Engineer: The target is a WYL domain-containing protein from Methylobacteriaceae, possibly just one domain of it, and the binder is a nanobody.

Target sequence: MGFRRFHPGDGPSSRSRRAPAPASDGGVRSVWRTLPLEGRFEVVYEDARGAWTTRTLDARELRLGPGRTLLGGIDRAHGLYRGLRADRIRRLTEPASGTRIETGILDWLLVHAEAQRKARSARIPRRAA

Starting nanobody: QVQLQESGGGLVQAGGSLRLSCAASGRTPRFYTIGWFRQAPGKEREFVAAVQWLFGITYNADSVKGRFTISRDNAKNTVSLQMNSLKPEDTAVYYCAAARLLGSTVGQYYYWGQGTQVTVSS

Structure prediction before any mutation:
């Protein structure tokens, strides 16, 4: 059995399966990486019980881990830090730009974080020493 | 919609090196994590290494850390696995796979190549 084809990848995130826990298991280490991502977002979020809420998040980071990506930032209503699962975000709005995203939210967040990284690198002058 | 094709497998002596390549075709892979898995006879498929394409984020199984290096080539739409200091226990069929998220389990990867045999002789 040297070949296997599975269903296209856009289906699994839409099926809302619970992501695997990020854990070390003997031969495979849990991996988490943090990317800077800043901005104020209005987020329609579906929690684990299926309830939809709207939150305003001052985002600070995107955390990439096994089986999930978290949009992290300060929840404006409570002043508390939150990590929102990207696969549970049903709508993401950036009020400053008017951008409204309802599909492909993870991909949009990754591209947005990359654009911010490139913009930061372009503004940093070369050091003489 | 993403097709994956492995190449570069073969027979190598213990302590040697080998470089596997995974060619991706179809949609651009920039939104995917490309991973390598391996399966030895009588064993379950196990995670080896992966790279998230857009940011170049890499991670490895502990068993190959320091010996295997995964990298990407955006111009060629390929991901490579450089395997150094090979051991007989690295003998397996190596599979390239694609997932939407970071992950290290088989169920997280949706597109799979056909596999390429790596055999490490003592």
């Amino acid at each position: 059995m040297g070949f296997r084809r599975f269903h296209p990848g856009d289906g699994p995130s839409s099926r809302s399966r619970r992501a695997p826990a990020p854990a070390s298991d003997g031969g495979v280490r849990s991996v988490w990486r943090t990317l800077p991502l800043e901005g104020r977002f209005e987020v329609v979020y579906e929690d684990a019980r299926g309830a939809w809420t709207t939150r305003t998040l001052d985002a600070r980071e995107l955390r990439l881990g096994p089986g999930r990506t978290l949009l992290g930032g300060i929840d404006r209503a409570h002043g508390l830090y939150r990590g929102l699962r990207a696969d549970r975000i049903r709508r993401l709005t950036e009020p400053a730009s008017g951008t409204r995203i309802e599909t492909g939210i993870l991909d949009w967040l990754l591209v947005h974080a990359e654009a911010q990284r490139k913009a930061r690198s372009a503004r940093i002058p070369r050091r003489a020493a | 919609q993403v097709q994956l094709q492995e190449s570069g497998g073969g027979l190598v002596q213990a302590g040697g090196s080998l470089r596997l390549s995974c060619a991706a075709s179809g949609r651009t892979p920039r939104f995917y994590t490309i991973g390598w898995f391996r399966q030895a006879p009588g064993k379950e498929r196990e995670f080896v290494a992966a790279v998230q394409w857009l940011f170049g984020i890499t991670y490895n199984a502990d068993s190959v850390k320091g010996r295997f290096t995964i990298s990407r080539d955006n111009a060629k739409n390929t991901v490579s696995l450089q395997m150094n200091s090979l051991k007989p226990e690295d003998t397996a069929v190596y599979y390239c796979a694609a997932a939407r998220l970071l992950g290290s389990t088989v169920g997280q990867y949706y597109y799979w190549g056909q596999g390429t045999q790596v055999t490490v002789s003592s």

Where is the site?

Analyst: It spans a target helix around Leu110, strand residues including Arg33, Leu35 and Leu64, and loops around Val28 and Pro66. Numbering is sequential along each chain, not by an antibody scheme. All structures and effects on binding here are computational predictions, not measurements.

Engineer: The first mutant pairs F31G with Y110D. Phe31 in CDR1 rests against target Asp107 and Val111, while Tyr110 in CDR3 has no steady contact.

Analyst: Predicted affinity decreases, and the mutant has no reliable placement. Glycine probably gives up useful packing on the helix, though the added charge could also contribute.

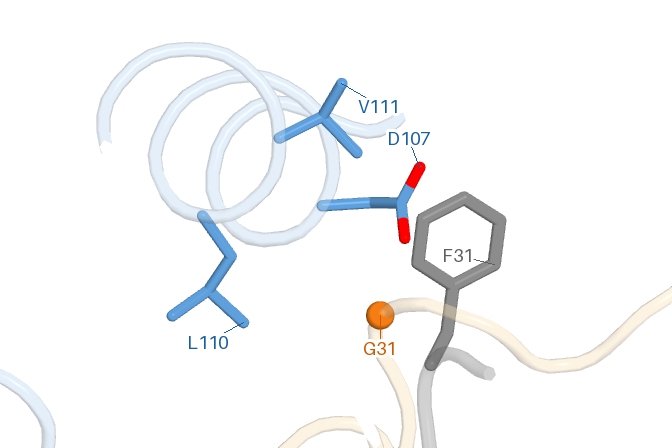
F31G near target Asp107, Leu110 and Val111, with the old side chain gray, the new one orange and target residues blue. The close-ups each come from a single predicted structure, whose polar contacts are dashed; a bond that most other predictions lack is treated as absent in the text.

Engineer: What about Q108L with Y110F? Both are in CDR3, and only Gln108 reaches the target, grazing Pro66 and Gly67.

Analyst: This mutant is predicted to bind worse, and its position is uncertain. Such sparse original contacts don't explain the loss.

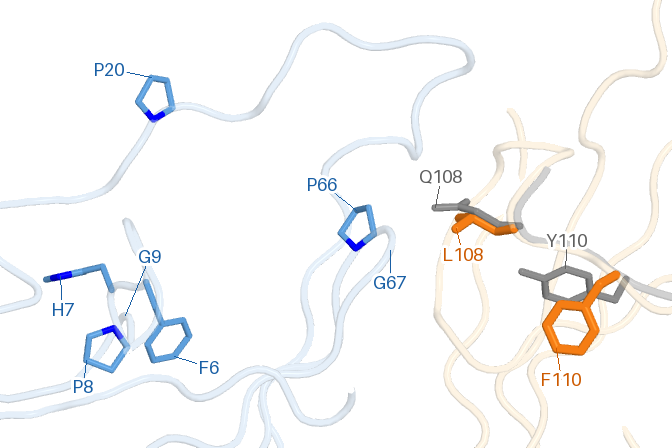
Q108L and Y110F, with target residues including Pro66 and Gly67.

Engineer: And L102G with Y111D, also in CDR3? Leu102 lies against target Leu64 and Gly65 and shares a backbone hydrogen bond with Gly67. Tyr111 makes no lasting contact.

Analyst: The pair is predicted to be harmful, leaving no convincing arrangement. Glycine removes a hydrophobic side chain and may loosen the loop, but its effect can't be separated from the aspartate's.

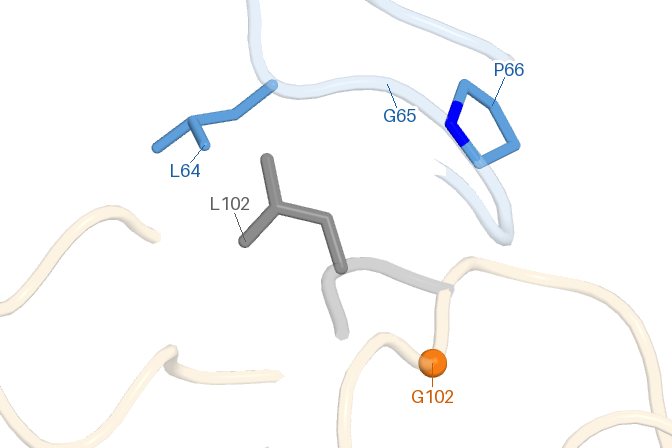
L102G beside target Leu64, Gly65 and Pro66.

Engineer: Take L54F with G103D. Leu54 in CDR2 meets target Leu110, Val111 and Glu114, and Gly103 in CDR3 brushes Pro66.

Analyst: Predicted binding is reduced, with no dependable model of the complex. The ring may crowd the helix, or aspartate may strain a turn that suits glycine.

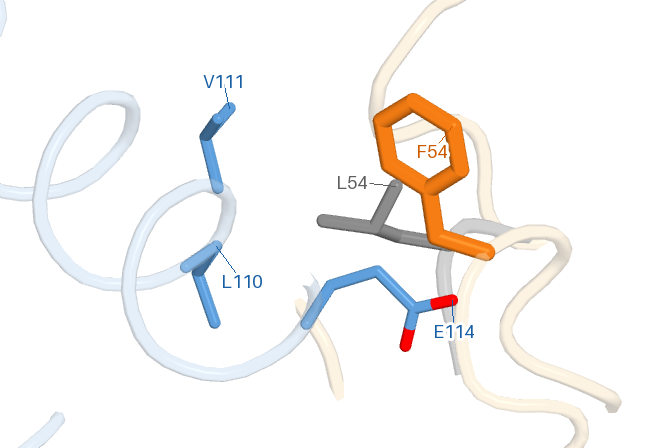
L54F with target Leu110, Val111 and Glu114.

Engineer: How about Y59W with L102F? Tyr59 in CDR2 touches target Val31, and Leu102 sits on Leu64 and Gly65, its backbone bonded to Gly67.

Analyst: The modelled interface improves greatly, and this becomes the parent sequence. The nanobody shifts, and Trp59 covers target Val28, Val31, Arg33 and Leu64 while hydrogen bonding to the Val31 backbone. Phe102 meets Val31 and Pro66 and keeps the Gly67 bond. The larger rings plausibly bury more nonpolar surface, though this pair alone can't apportion the credit.

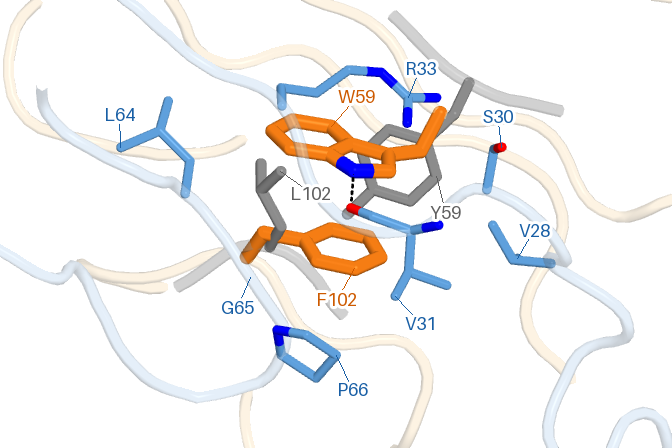
Y59W and L102F among target Val28, Val31, Arg33, Leu64 and Pro66.

Engineer: Now L54H with W59D. Leu54 contacts target Leu110 and Glu114, and Trp59 has that patch around Val31.

Analyst: Predicted affinity decreases sharply, and no trustworthy pose emerges. Both mutations put polar groups against partly greasy surfaces, and aspartate is likely too small and too charged to replace tryptophan.

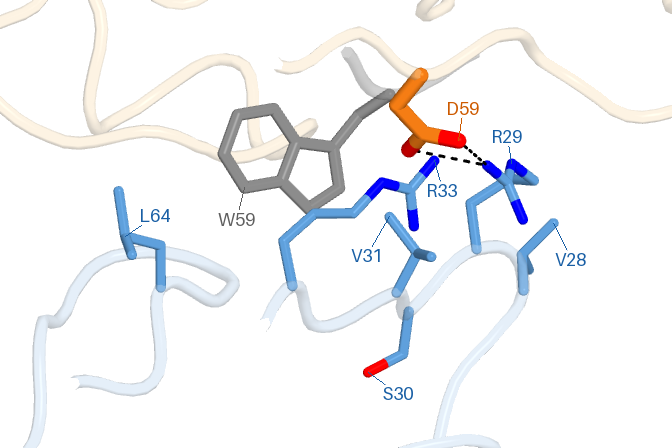
W59D with target Val28, Val31, Arg33 and Leu64.

Engineer: What do S104R and Q108Y do? In CDR3, Ser104 skims target Asp25 and Val28, and Gln108 skims Pro66 and Gly67.

Analyst: Predicted binding is essentially unchanged, so the parent sequence stays. The pose moves, with Tyr108 settling on target Gly67 and Arg104 just reaching Val31. These peripheral positions seem to have room for large side chains, unless opposing effects cancel.

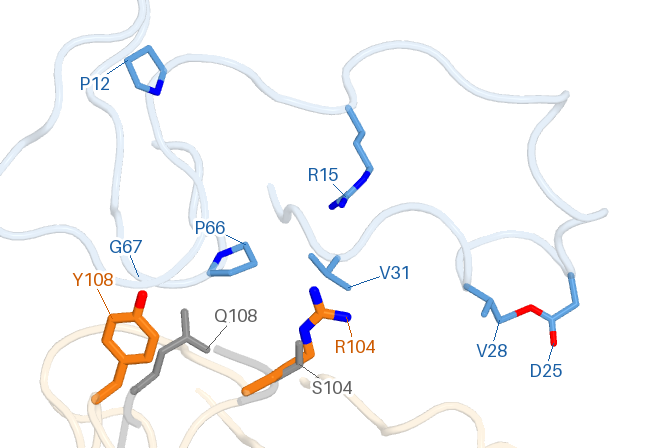
S104R and Q108Y, with target residues including Asp25, Val28, Val31, Pro66 and Gly67.

Engineer: And S104T alone, replacing the serine that lightly touches target Asp25 and Val28?

Analyst: It is predicted to be helpful and joins the parent sequence. The pose adjusts, yet Thr104 has no steady target contact, so contacts don't explain the gain. Its branched side chain might stabilize the loop's shape.

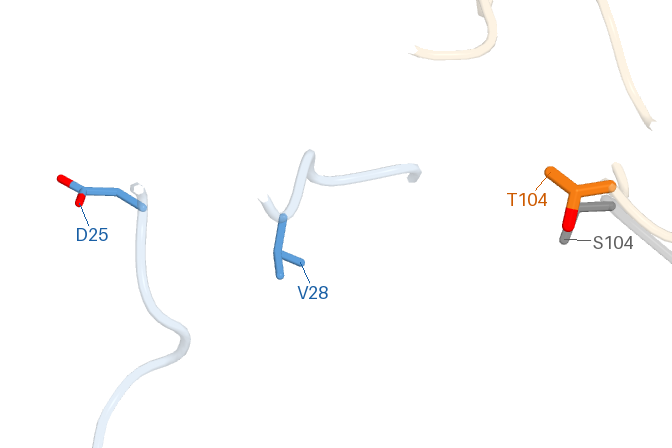
S104T near target Asp25 and Val28.

Engineer: Consider L54V with F55W in CDR2. Leu54 leans on target Leu110 and Glu114, and Phe55 nestles among Leu35, Leu110, Ala113, Glu114 and Arg117.

Analyst: The modelled interface deteriorates. In a shifted pose, Val54 only grazes target Glu114 and Arg117, while Trp55 keeps the old partners except Leu110. Binder Phe31 picks up Leu110 and binder Asp62 reaches target Arg29, but apparently neither offsets the poorer CDR2 fit.

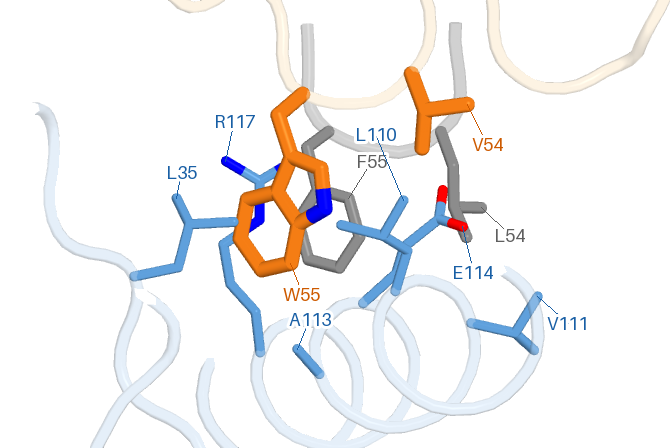
L54V and F55W against target Leu35, Leu110, Ala113, Glu114 and Arg117.

Engineer: What about F31G with I57L? Phe31 touches target Asp107 and Val111, and Ile57 in CDR2 lies on Arg33 and Leu35.

Analyst: This mutant is predicted to bind much worse. Leu57 keeps the same partners, whereas Gly31 makes only faint contact with target Asp107 and Leu110, and binder Arg30 moves onto Val111. Both mutants carrying Gly31 lose ground, which casts suspicion on it, though neither isolates it.

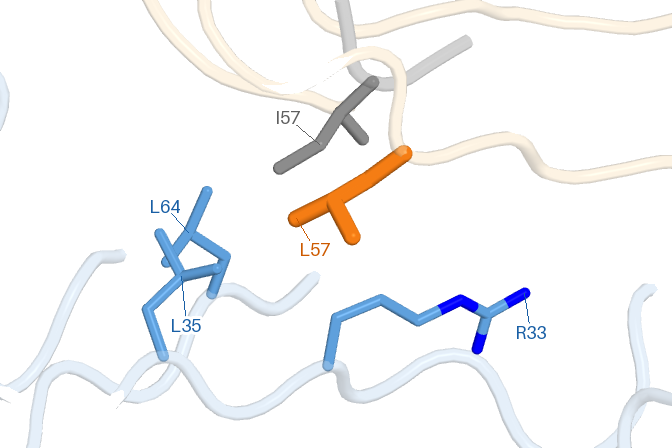
I57L with target Arg33, Leu35 and Leu64.

Engineer: Then F31P with R100Q? Phe31 has those same helix contacts, and Arg100 in CDR3 forms a salt bridge with target Asp107.

Analyst: Predicted binding is greatly reduced. Pro31 touches only Asp107. Gln100 hydrogen bonds to that aspartate and packs against target Leu106, and binder Thr104 gains contact with target Val28. A neutral hydrogen bond is probably a poor substitute for the charge pair, and proline may also distort CDR1.

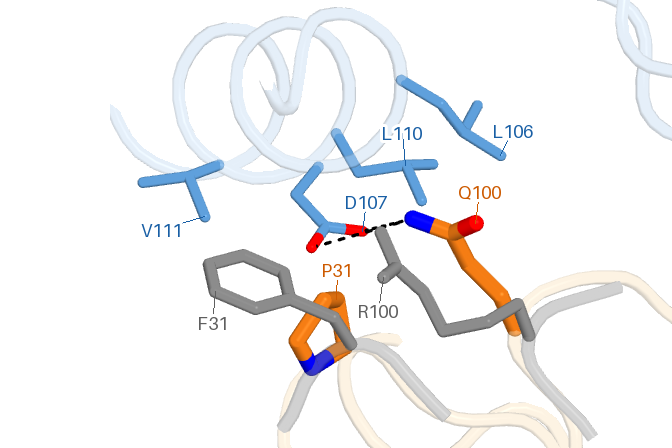
F31P and R100Q near target Leu106, Asp107, Leu110 and Val111.

Engineer: Suppose those positions take F31L and R100K, again replacing the ring on target Asp107 and Val111 and the arginine paired with Asp107.

Analyst: Predicted affinity increases, and both mutations enter the parent sequence. Lys100 preserves the salt bridge, Leu31 packs on Asp107, and framework Asp62 gains contact with target Arg29. Keeping a positive charge and some hydrophobic bulk seems to suit this spot, but which mutation brings the gain is unresolved.

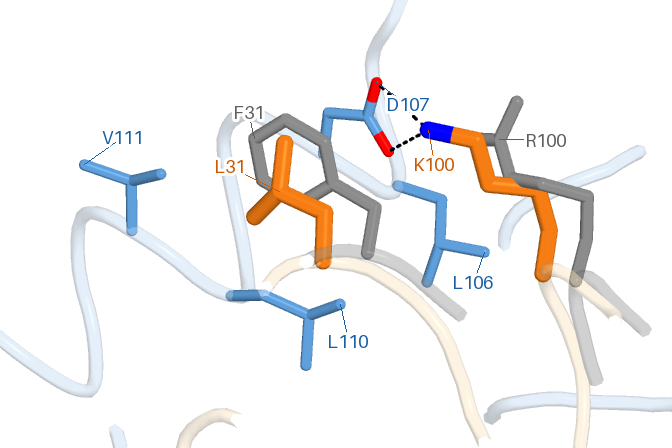
F31L and R100K near target Leu106, Asp107, Leu110 and Val111.

Engineer: What does W59K do alone? Trp59 spans target Val28, Val31, Arg33 and Leu64 and bonds to the Val31 backbone.

Analyst: It is predicted to be very harmful, and the nanobody finds no well-defined position. Lysine lacks the broad ring and brings a positive charge toward target Arg33. Together with the aspartate mutant, this suggests the patch favors a large, uncharged side chain.

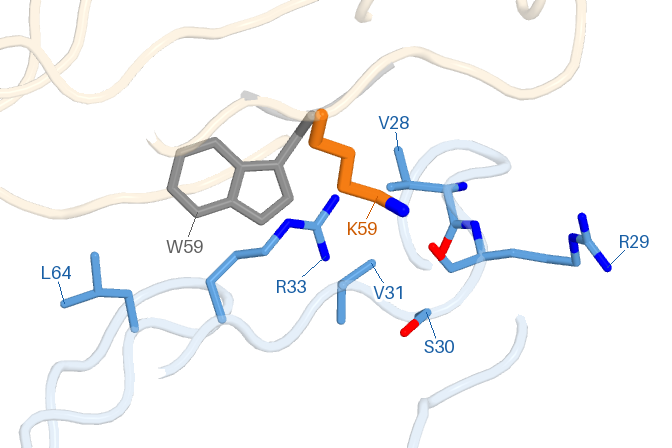
W59K overlaid on the parent sequence's pose, with target Val28, Val31, Arg33 and Leu64.

Engineer: And L54R with F55Y? Leu54 contacts target Leu110 and Glu114, with a backbone hydrogen bond to Arg117. Phe55 occupies the surface between Leu35 and the helix.

Analyst: The modelled interface deteriorates badly, with no credible binding arrangement. Arginine might be expected to pair with Glu114, but it also approaches Arg117, and tyrosine may bury a hydroxyl without a partner. Either could be responsible.

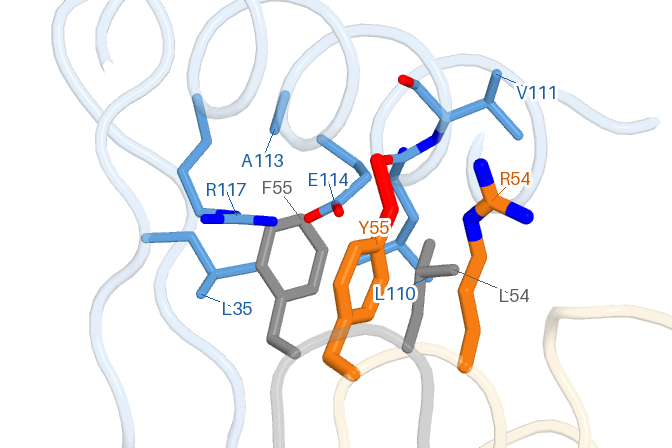
L54R and F55Y with target Leu35, Leu110, Ala113, Glu114 and Arg117.

Engineer: What about reverting with F102L? Phe102 now rests on target Gly65 and Pro66, its backbone bonded to Gly67.

Analyst: The mutant is predicted to bind far worse. Leu102 keeps those contacts, but its neighbor Leu101 loses its packing against target Gly67 and Arg68. The ring therefore seems to help seat this stretch of CDR3, at least in this parent sequence.

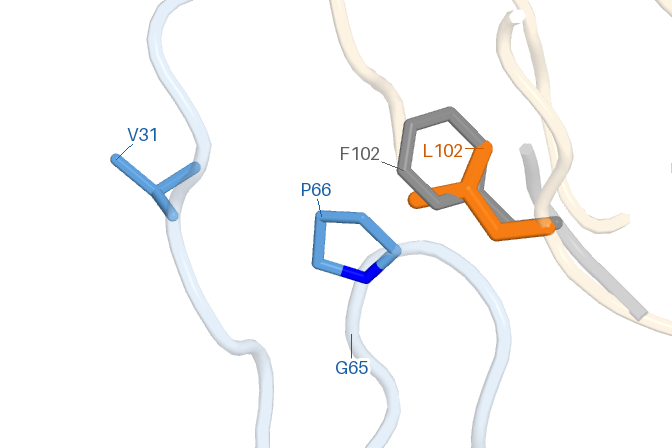
F102L beside target Val31, Gly65 and Pro66.

Engineer: Which design comes out best overall?

Analyst: The one carrying F31L, Y59W, R100K, L102F and S104T. It is predicted to bind far better than the starting nanobody, with a confidently modelled interface.

Final sequence: QVQLQESGGGLVQAGGSLRLSCAASGRTPRLYTIGWFRQAPGKEREFVAAVQWLFGITWNADSVKGRFTISRDNAKNTVSLQMNSLKPEDTAVYYCAAAKLFGTTVGQYYYWGQGTQVTVSS

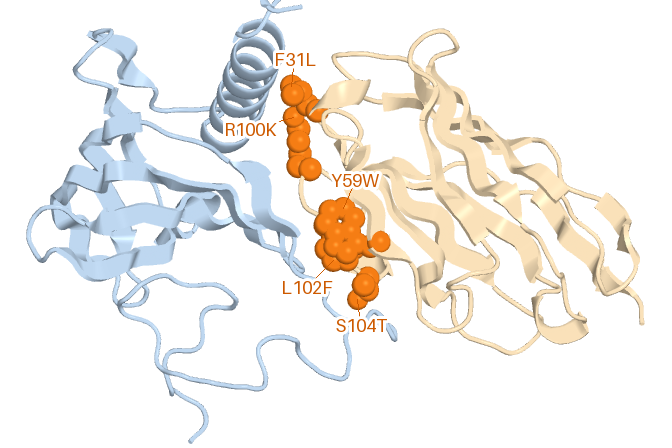
The whole final complex, with the target pale blue, the binder pale orange and side chains that differ from the start as orange spheres.

Engineer: So what does this target want from a binder?

Analyst: The predictions favor two aromatic anchors, each supported by a single mutation: binder Trp59 on the target patch around Val31, and binder Phe102 on Gly65 and Pro66, which appears to hold Leu101 against the same loop. Backbone hydrogen bonds from binder Thr58 to target Arg33 and from Phe102 to Gly67 accompany that packing.

Along the target helix, they favor binder Leu54 and Phe55 near Leu110, a positive residue at binder position 100 facing Asp107, and a hydrophobic side chain such as leucine at 31. That evidence is less direct, since those positions change only in pairs. Threonine is preferred to serine at binder position 104, for unclear reasons.

The predictions argue most clearly against a charge at binder position 59 or a smaller side chain at 102. More tentatively, they discourage glycine or proline at 31, losing the charge at 100, and changing the size or polarity of 54 and 55.